Mutating a minibinder against phosphoribosylformylglycinamidine cyclo-ligase

The target is phosphoribosylformylglycinamidine cyclo-ligase, with this sequence: FVSRIKSLVASTYTKGVVNDIGGFGGLFKPSMAMVNEPVLVASTDGVGTKLKLAFMFDRHDTVGIDLVAMSVNDIIVQGAKPLFFLDYFATGKLDIDKAEAVIRGIVEGCKDAQCALIGGETAEMPDFYADGEYDLSGVCVGMVDNDKVVDGSSIGVGDLIIGLASSGVHSNG

The binder's starting sequence: RTFVEDLLELARERGFEVDVYDPEDDDVDDIIDSGRYDLVVAVNPETGKVRILGVADSGDQRPVAKFWNVVEDVAASQ

Backbone model:
């Protein structure tokens, strides 16, 4: 399985990535240019109830996109730049085609955020999950200079408000 | 040219549709609650500081990440 997805994962890589997947933990070297006092921001999320829809419709290529987007949004609201992502995929019996579809979604989400998928875990736990079911979660880590951390301030003097219009049914991109 | 002018230009070039409001002229809560926006931000045109004020509870969160790339690219070009 790891060998099947290696090039797919590598397509997310940014300059900070030190090693390929399949070794010990993922290594990432952040750029310290224009960062005086680095603060790391970490967020963990699970897909949640959207897994039921994935199972119901047998569609597994979008849940990874949603996972990454939710995780990245938690980083961005702190003013941080997303750097890397780790996934956790757990199932009773590994279906390689479904797992690859899930990873393709994660890869797409990481590319959207310019964030590298540098590792993760695939856990196979026989009889723990119903056939065709899995759980999916992830961790995103970002970085911000300490003097640029968003402090929860709302609207400041002289600010303008920008609304990003919904694209509706056609897509968000 | 201001940060906001650069942001709007690059965002539209990348296919985003964006509206601009002055908070002295428009109620921000009405903008957020309008249902028209995936994301609402405050931007300081002098400093380029961007703050997220609201995120739509939609099924697709991808527009936020893609828009943040635009914010970062404009900041890097200044």
């Amino acid at each position: 399985f790891v060998s099947r997805i290696k090039s797919l994962v590598a397509s997310t890589y940014t300059k900070g990535v030190v090693n390929d997947i399949g070794g010990f933990g993922g290594l990432f070297k952040p750029s310290m240019a224009m960062v005086n006092e680095p603060v790391l921001v970490a967020s963990t999320d699970g897909v949640g109830t959207k897994l039921k829809l994935a199972f119901m419709f047998d569609r597994h290529d979008t849940v990874g996109i949603d996972l990454v987007a939710m995780s990245v949004n938690d980083i961005i609201v702190q003013g941080a730049k997303p750097l890397f992502f780790l996934d956790y995929f757990a199932t009773g019996k590994l279906d390689i085609d479904k797992a690859e579809a899930v990873i393709r979604g994660i890869v797409e989400g990481c590319k959207d955020a310019q964030c590298a998928l540098i590792g993760g875990e695939t856990a196979e736990m026989p009889d723990f999950y119903a056939d065709g079911e899995y759980d999916l979660s992830g961790v995103c880590v970002g970085m911000v200079d300490n003097d640029k951390v968003v402090d929860g301030s709302s609207i400041g003097v002289g600010d303008l408000i920008i609304g990003l219009a919904s694209s509706g049914v056609h897509s968000n991109g | 040219r201001t940060f906001v002018e650069d942001l709007l230009e690059l965002a539209r070039e990348r296919g985003f549709e964006v509206d601009v409001y002055d908070p002295e002229d428009d109620d921000v809560d009405d903008i957020i609650d309008s249902g028209r926006y995936d994301l609402v931000v405050a931007v300081n045109p002098e400093t380029g500081k961007v703050r997220i004020l609201g995120v739509a509870d939609s099924g697709d969160q991808r527009p936020v990440a893609k828009f943040w790339n635009v914010v970062e690219d404009v900041a890097a070009s200044q």

All structures and effects on binding here are computed by a model rather than measured.

Design 1. Binder valine 20 goes to alanine and isoleucine 31 to valine. Val20 rests on target Leu160, while Ile31 only grazes target Ile161. The design scores about level with the parent sequence, which stays. Ala20 just brushes target Ile161 and Ile162, and Val31 has no steady contact, so these two side chains probably contribute little here.

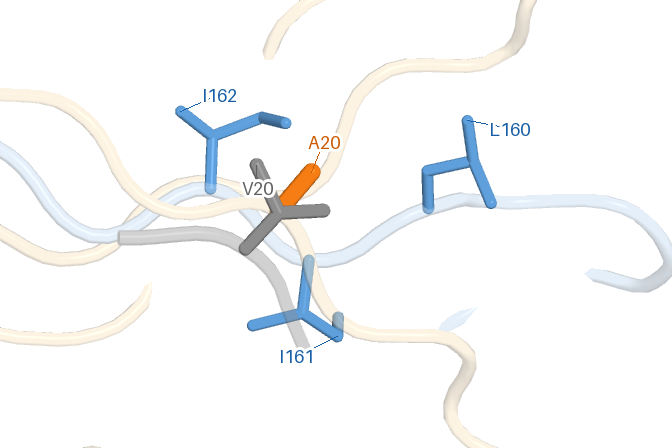
Valine 20 to alanine near target Leu160, Ile161 and Ile162, with the old side chain gray, the new one orange and target residues blue. Throughout, dashed lines are the polar contacts of just the one model drawn; a bond that most other predictions lack is treated as absent in the text.

Design 2. Arginine 36, in a binder loop, goes to histidine. Its backbone hydrogen-bonds to that of target Ser166. Predicted affinity is essentially unchanged, and the mutation is dropped. His36 loses the bond and only skims target Ala165, suggesting that this link alone is dispensable.

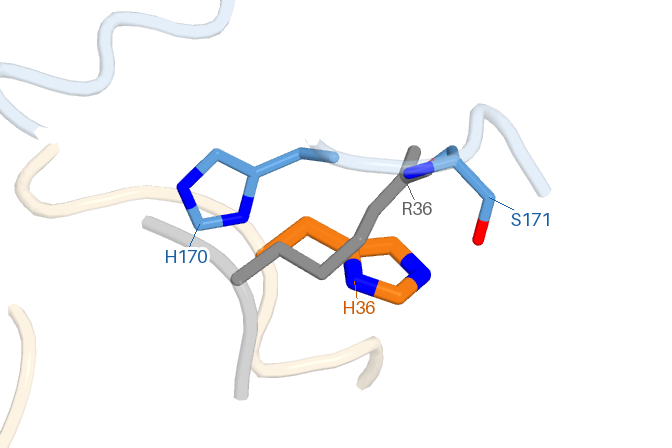
Arginine 36 to histidine, with target His170 and Ser171.

Design 3. Valine 40, on the binder's second strand, goes to isoleucine. It lies in faint contact with target Ile161, Ile162 and Gly163. In silico the design ties with the parent sequence and is set aside. Ile40 meets the same residues just as lightly, so the extra carbon apparently finds nothing to fill.

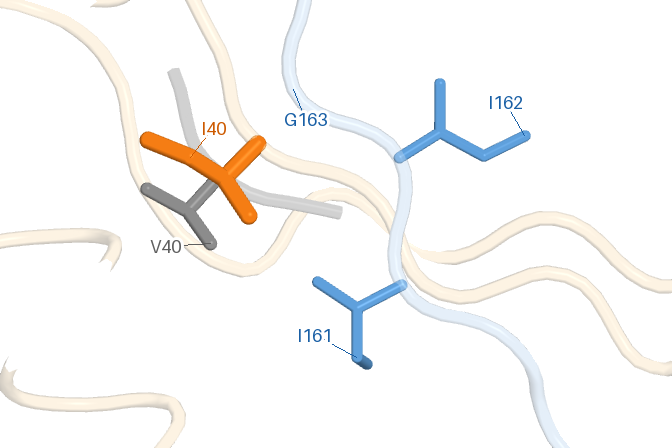
Valine 40 to isoleucine beside target Ile161, Ile162 and Gly163.

Design 4. Leucine 53, on the binder's third strand, goes to tyrosine. The leucine leans against target Ile155. The score hardly moves, so Leu53 stays. Tyr53 keeps that contact and adds no other, which suggests room for a ring but no reward for one.

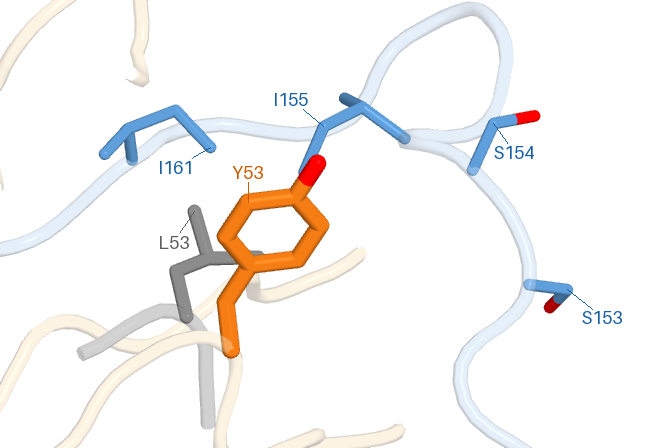
Leucine 53 to tyrosine near target Ser153, Ser154, Ile155 and Ile161.

Design 5. Binder leucine 53 goes to arginine and glutamate 72 to leucine. Leu53 touches target Ile155, and Glu72, on the third helix, forms a salt bridge with target Lys81. No real change in affinity is expected, and neither mutation is kept. Arg53 makes only glancing contact, and Leu72 lies against the lysine without the charge pairing. Binder Ile31 gains contact with target Ile161 and binder Arg51 bonds to target Ser153, possibly offsetting the losses.

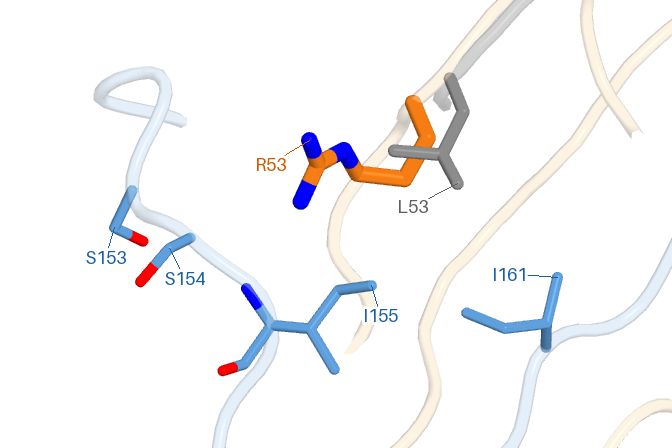
Leucine 53 to arginine near target Ser153, Ser154, Ile155 and Ile161.

Design 6. Isoleucine 52, on the binder's third strand, goes to proline. It sits against Ile76 and Val77 of a target helix. This design outperforms the parent sequence in silico by a wide margin and replaces it. Pro52 touches Val77 but not Ile76, while binder Lys49 now reaches target Lys148 and hydrogen-bonds to the backbone of target Asp147. The proline's own contacts do not explain the gain. Its ring restricts the backbone, which may hold this stretch in a shape that fits better.

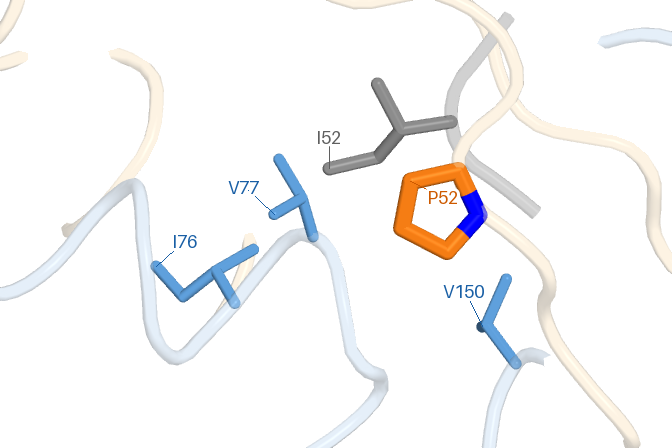
Isoleucine 52 to proline, with target Ile76, Val77 and Val150.

Design 7. Leucine 39, on the binder's second strand, goes to phenylalanine. It meets target Leu164 through both its side chain and a backbone hydrogen bond. The mutation is expected to enhance affinity and joins Pro52 in the parent sequence. Phe39 keeps both interactions and also reaches target Ile76. The larger ring probably helps by bridging hydrophobic residues on a target strand and a target helix.

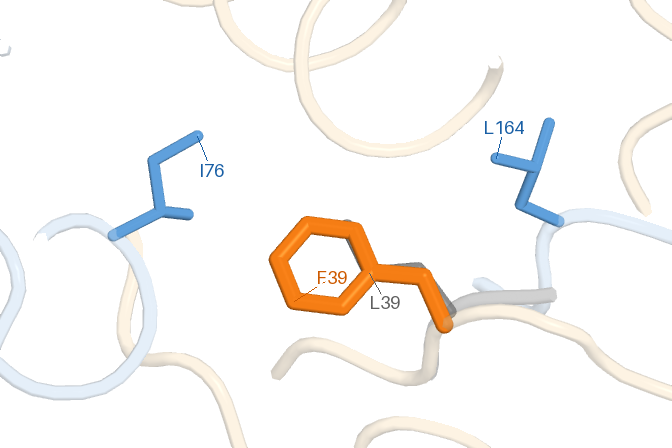
Leucine 39 to phenylalanine, with target Ile76 and Leu164.

Design 8. Binder tyrosine 37 goes to glutamine and arginine 62 to methionine. Tyr37 covers target Gly163, Leu164 and Ala165. Arg62 touches target Ile65 and forms salt bridges with target Glu108 and Asp112. By the score the pair is neutral, and it is not carried forward. Gln37 retains Gly163 and bonds to the Leu164 backbone, while Met62 settles against target Ala69, Gly109 and Asp112. These contacts may compensate for the lost ring and salt bridges.

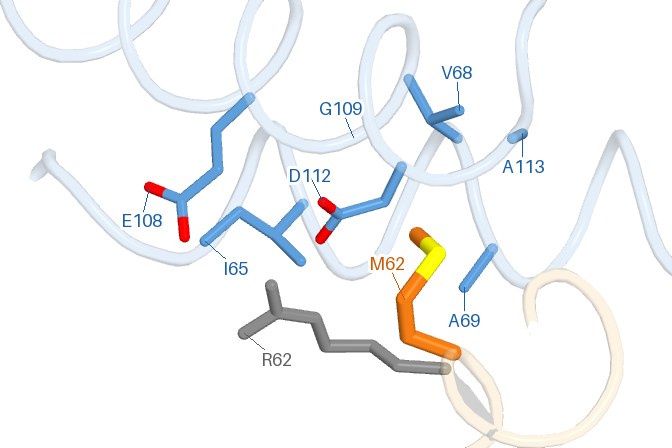
Arginine 62 to methionine among target Ile65, Val68, Ala69, Glu108, Gly109, Asp112 and Ala113.

Design 9. Glutamate 17, on the binder's first strand, goes to serine. It lies against target Ala165, and their backbones share a hydrogen bond. The design is far inferior by the score and is discarded. Ser17 keeps the bond but loses the packing. Binder Val18, Arg36 and Tyr37 also lose contacts, with target Ile162, Ser166 and Ala165 respectively. The longer side chain may help seat this end of the strand pairing.

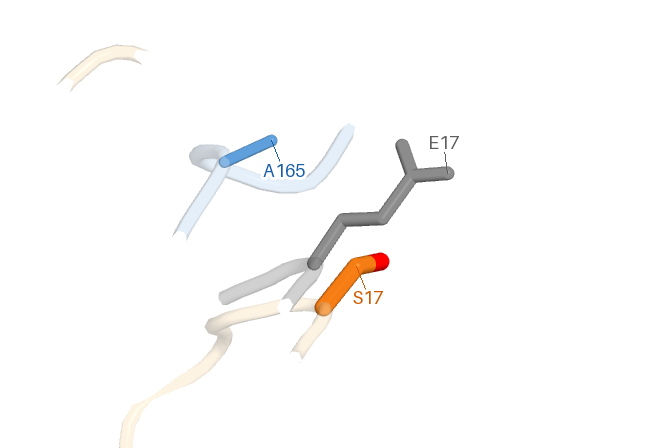
Glutamate 17 to serine beside target Ala165.

Design 10. Binder aspartate 19 goes to glycine and phenylalanine 67 to tyrosine. Asp19 pairs through its backbone with target Gly163, and Phe67 rests on target Leu164. Together the mutations are expected to reduce affinity, so the parent sequence stands. Gly19 keeps its bond, and Tyr67 adds contact with target Ala165 and a bond to the target Ser166 backbone. However, binder Phe16, Val18 and Val20 all lose hydrophobic contacts. A flexible glycine could loosen their strand, though the tyrosine may also be responsible.

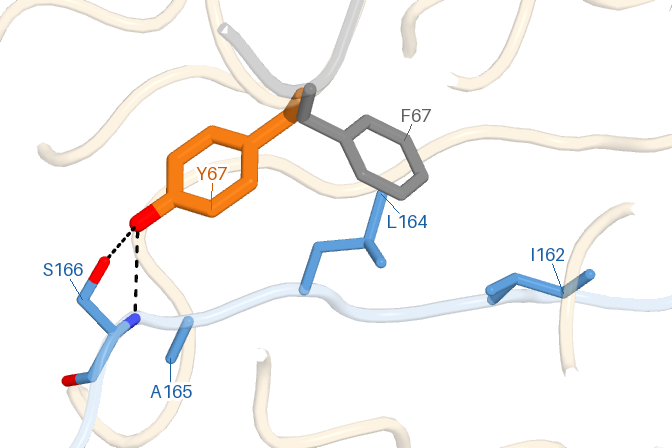
Phenylalanine 67 to tyrosine near target Ile162, Leu164, Ala165 and Ser166.

Design 11. Valine 18, on the binder's first strand, goes to alanine. It nestles against target Ile162 and Leu164. In silico this design underperforms badly, and Val18 is retained. Ala18 scarcely reaches target Gly163 and Leu164, and binder Phe16 slips off Leu164 too. A lone methyl is probably too small to cover this hydrophobic patch, and alanine also favors strands less than valine does.

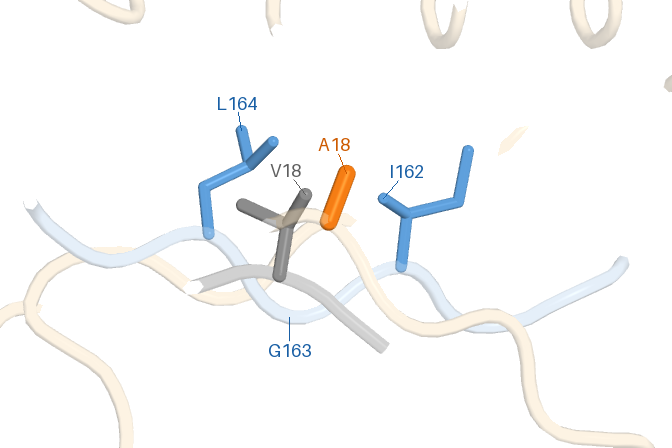
Valine 18 to alanine, with target Ile162, Gly163 and Leu164.

Design 12. Alanine 65, on the binder's third helix, goes to leucine. It faces target Ala113 at close range. A large reduction in affinity is predicted, and the mutation is rejected. Leu65 touches more of the target, adding Ala69, Val72 and Asp112. But binder Phe39 and Val64 lose target Ile76, and binder Trp68 loses target Gly79. The bulkier side chain likely wedges the helix away from its other partners.

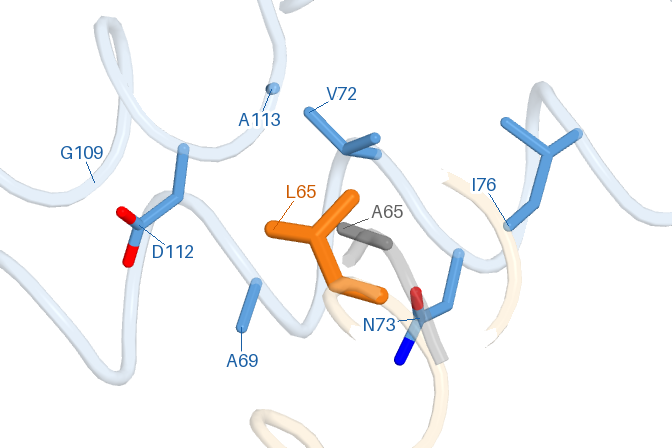
Alanine 65 to leucine among target Ala69, Val72, Asn73, Ile76, Gly109, Asp112 and Ala113.

Design 13. Valine 43, on the binder's second strand, goes to alanine. It contacts target Ile162 and pairs through its backbone with target Leu160. The result is comparable by the score, leaving the parent sequence in place. Ala43 keeps the backbone bond and gives up Ile162, which binder Leu8 now touches. The backbone seems to matter more than the side chain here.

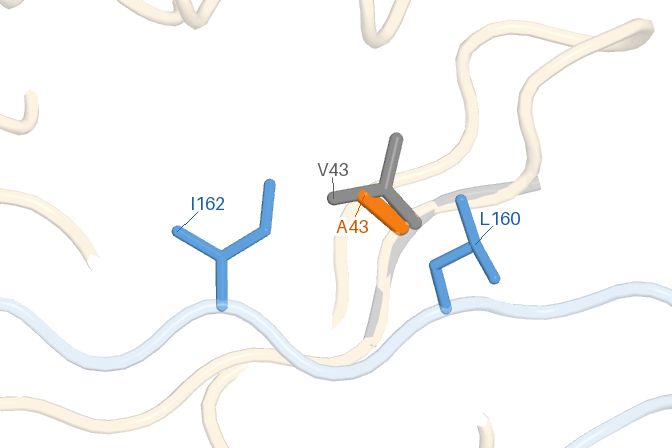
Valine 43 to alanine beside target Leu160 and Ile162.

Design 14. Binder leucine 53, which rests on target Ile155, goes to phenylalanine. The design performs much like the parent sequence in silico and is not adopted. Phe53 spreads over target Ser153, Ser154 and Ile155, while binder Val55 loses target Val77. Given the tyrosine and arginine results, this looks like a permissive position.

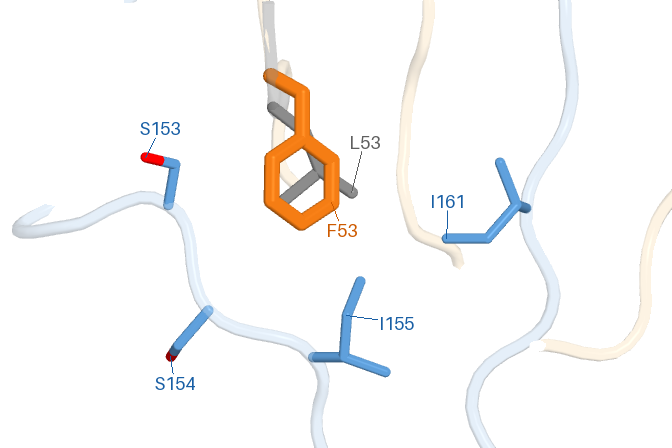
Leucine 53 to phenylalanine near target Ser153, Ser154, Ile155 and Ile161.

Design 15. Binder proline 52 goes back to isoleucine, and glutamine 61 goes to tyrosine. Pro52 now touches target Val77 and Gly79, and Gln61 hydrogen-bonds to target Asn73. The design is markedly inferior by the score, so both mutations are dropped. Ile52 contacts target Ile76 instead, and Tyr61 lies against Asn73 without bonding to it. Undoing the proline plausibly explains much of the loss, given design 6, but the tyrosine's share is unknown.

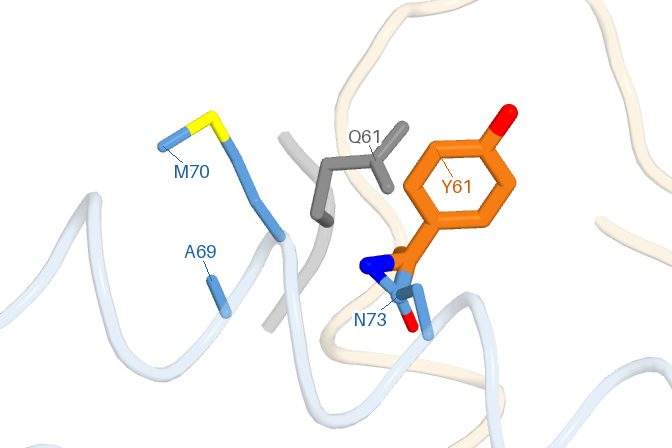
Glutamine 61 to tyrosine, with target Ala69, Met70 and Asn73.

Design 16. Binder arginine 36 goes to phenylalanine and asparagine 69 to threonine. Arg36 bonds through its backbone to target Ser166. Asn69 bonds to the backbone of target Asp112 and touches target Gln114. The pair is expected to reduce affinity sharply and is not kept. Phe36 only grazes target Ala165, and Thr69 retains Gln114 but loses its hydrogen bond. Histidine 36 also lost the Ser166 link, at no evident cost, so suspicion falls on the shorter threonine, although neither mutation is tested alone.

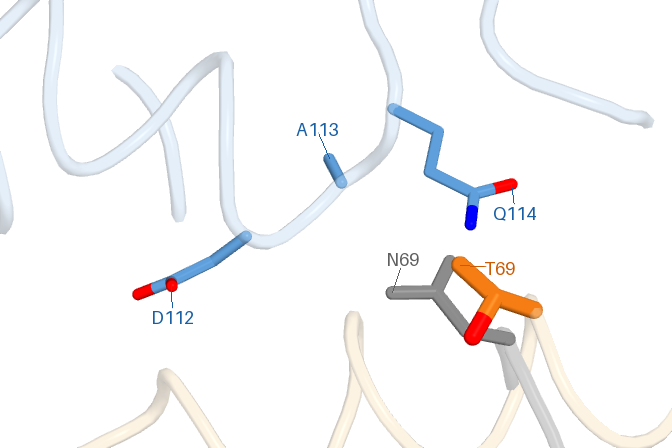
Asparagine 69 to threonine near target Asp112, Ala113 and Gln114.

Design 17. On the binder's third helix, proline 63 goes to leucine and lysine 66 to arginine. Pro63 has only slight contact with target Leu164, and Lys66 forms a salt bridge with target Asp112. This design is superior by the score and becomes the parent sequence. Leu63 reaches target Ser167, Arg66 preserves the salt bridge, and binder Leu8 picks up target Ile162. Added packing, a steadier helix without proline, or arginine's broader charged group could each contribute, and their effects cannot be separated.

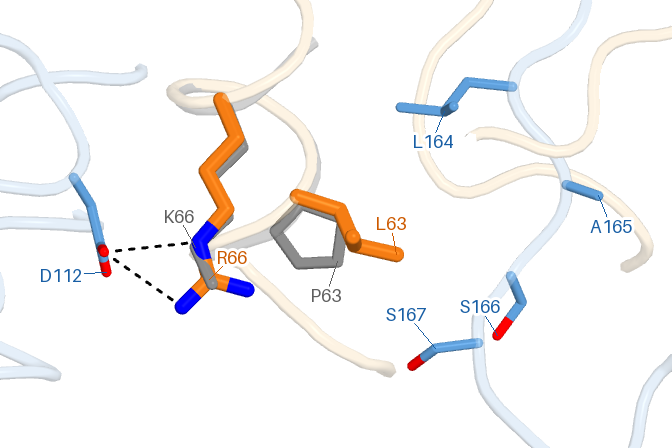
Lysine 66 to arginine and proline 63 to leucine, with target Asp112, Leu164, Ala165, Ser166 and Ser167.

Design 17 is the best overall, carrying Phe39, Pro52, Leu63 and Arg66. It far outperforms the starting sequence in silico, and the model is confident in its interface.

The final sequence: RTFVEDLLELARERGFEVDVYDPEDDDVDDIIDSGRYDFVVAVNPETGKVRPLGVADSGDQRLVARFWNVVEDVAASQ

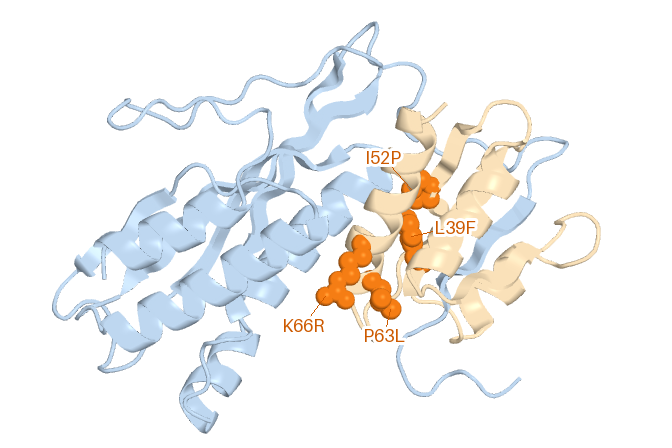
The whole final complex, with the target pale blue, the binder pale orange and side chains that differ from the start as orange spheres.

The predictions favor a binder that pairs its backbone with the target strand from Leu160 to Ala165 and covers that strand's hydrophobic side chains. Binder positions 17, 19, 21, 38, 39, 41 and 43 supply the hydrogen bonds. Position 18 prefers valine to alanine against target Ile162 and Leu164, and position 17 prefers glutamate to serine beside target Ala165. Phenylalanine at binder 39 links target Leu164 to Ile76, while proline at binder 52, next to target Val77, gives the largest predicted gain.

On the binder's third helix, the predictions favor a small residue at 65, facing target Ala113, and leucine at 63 together with arginine at 66, the latter pairing with target Asp112. Hydrogen-bonding residues at 61 and 69 are worth keeping, though that evidence comes from double mutations. Binder positions 20, 40, 43 and 53 tolerate the replacements tried, and the salt bridges from 62 and 72 appear replaceable. The changes to avoid are shrinking 17 or 18, adding bulk at 65 and, less certainly, placing glycine in the first strand.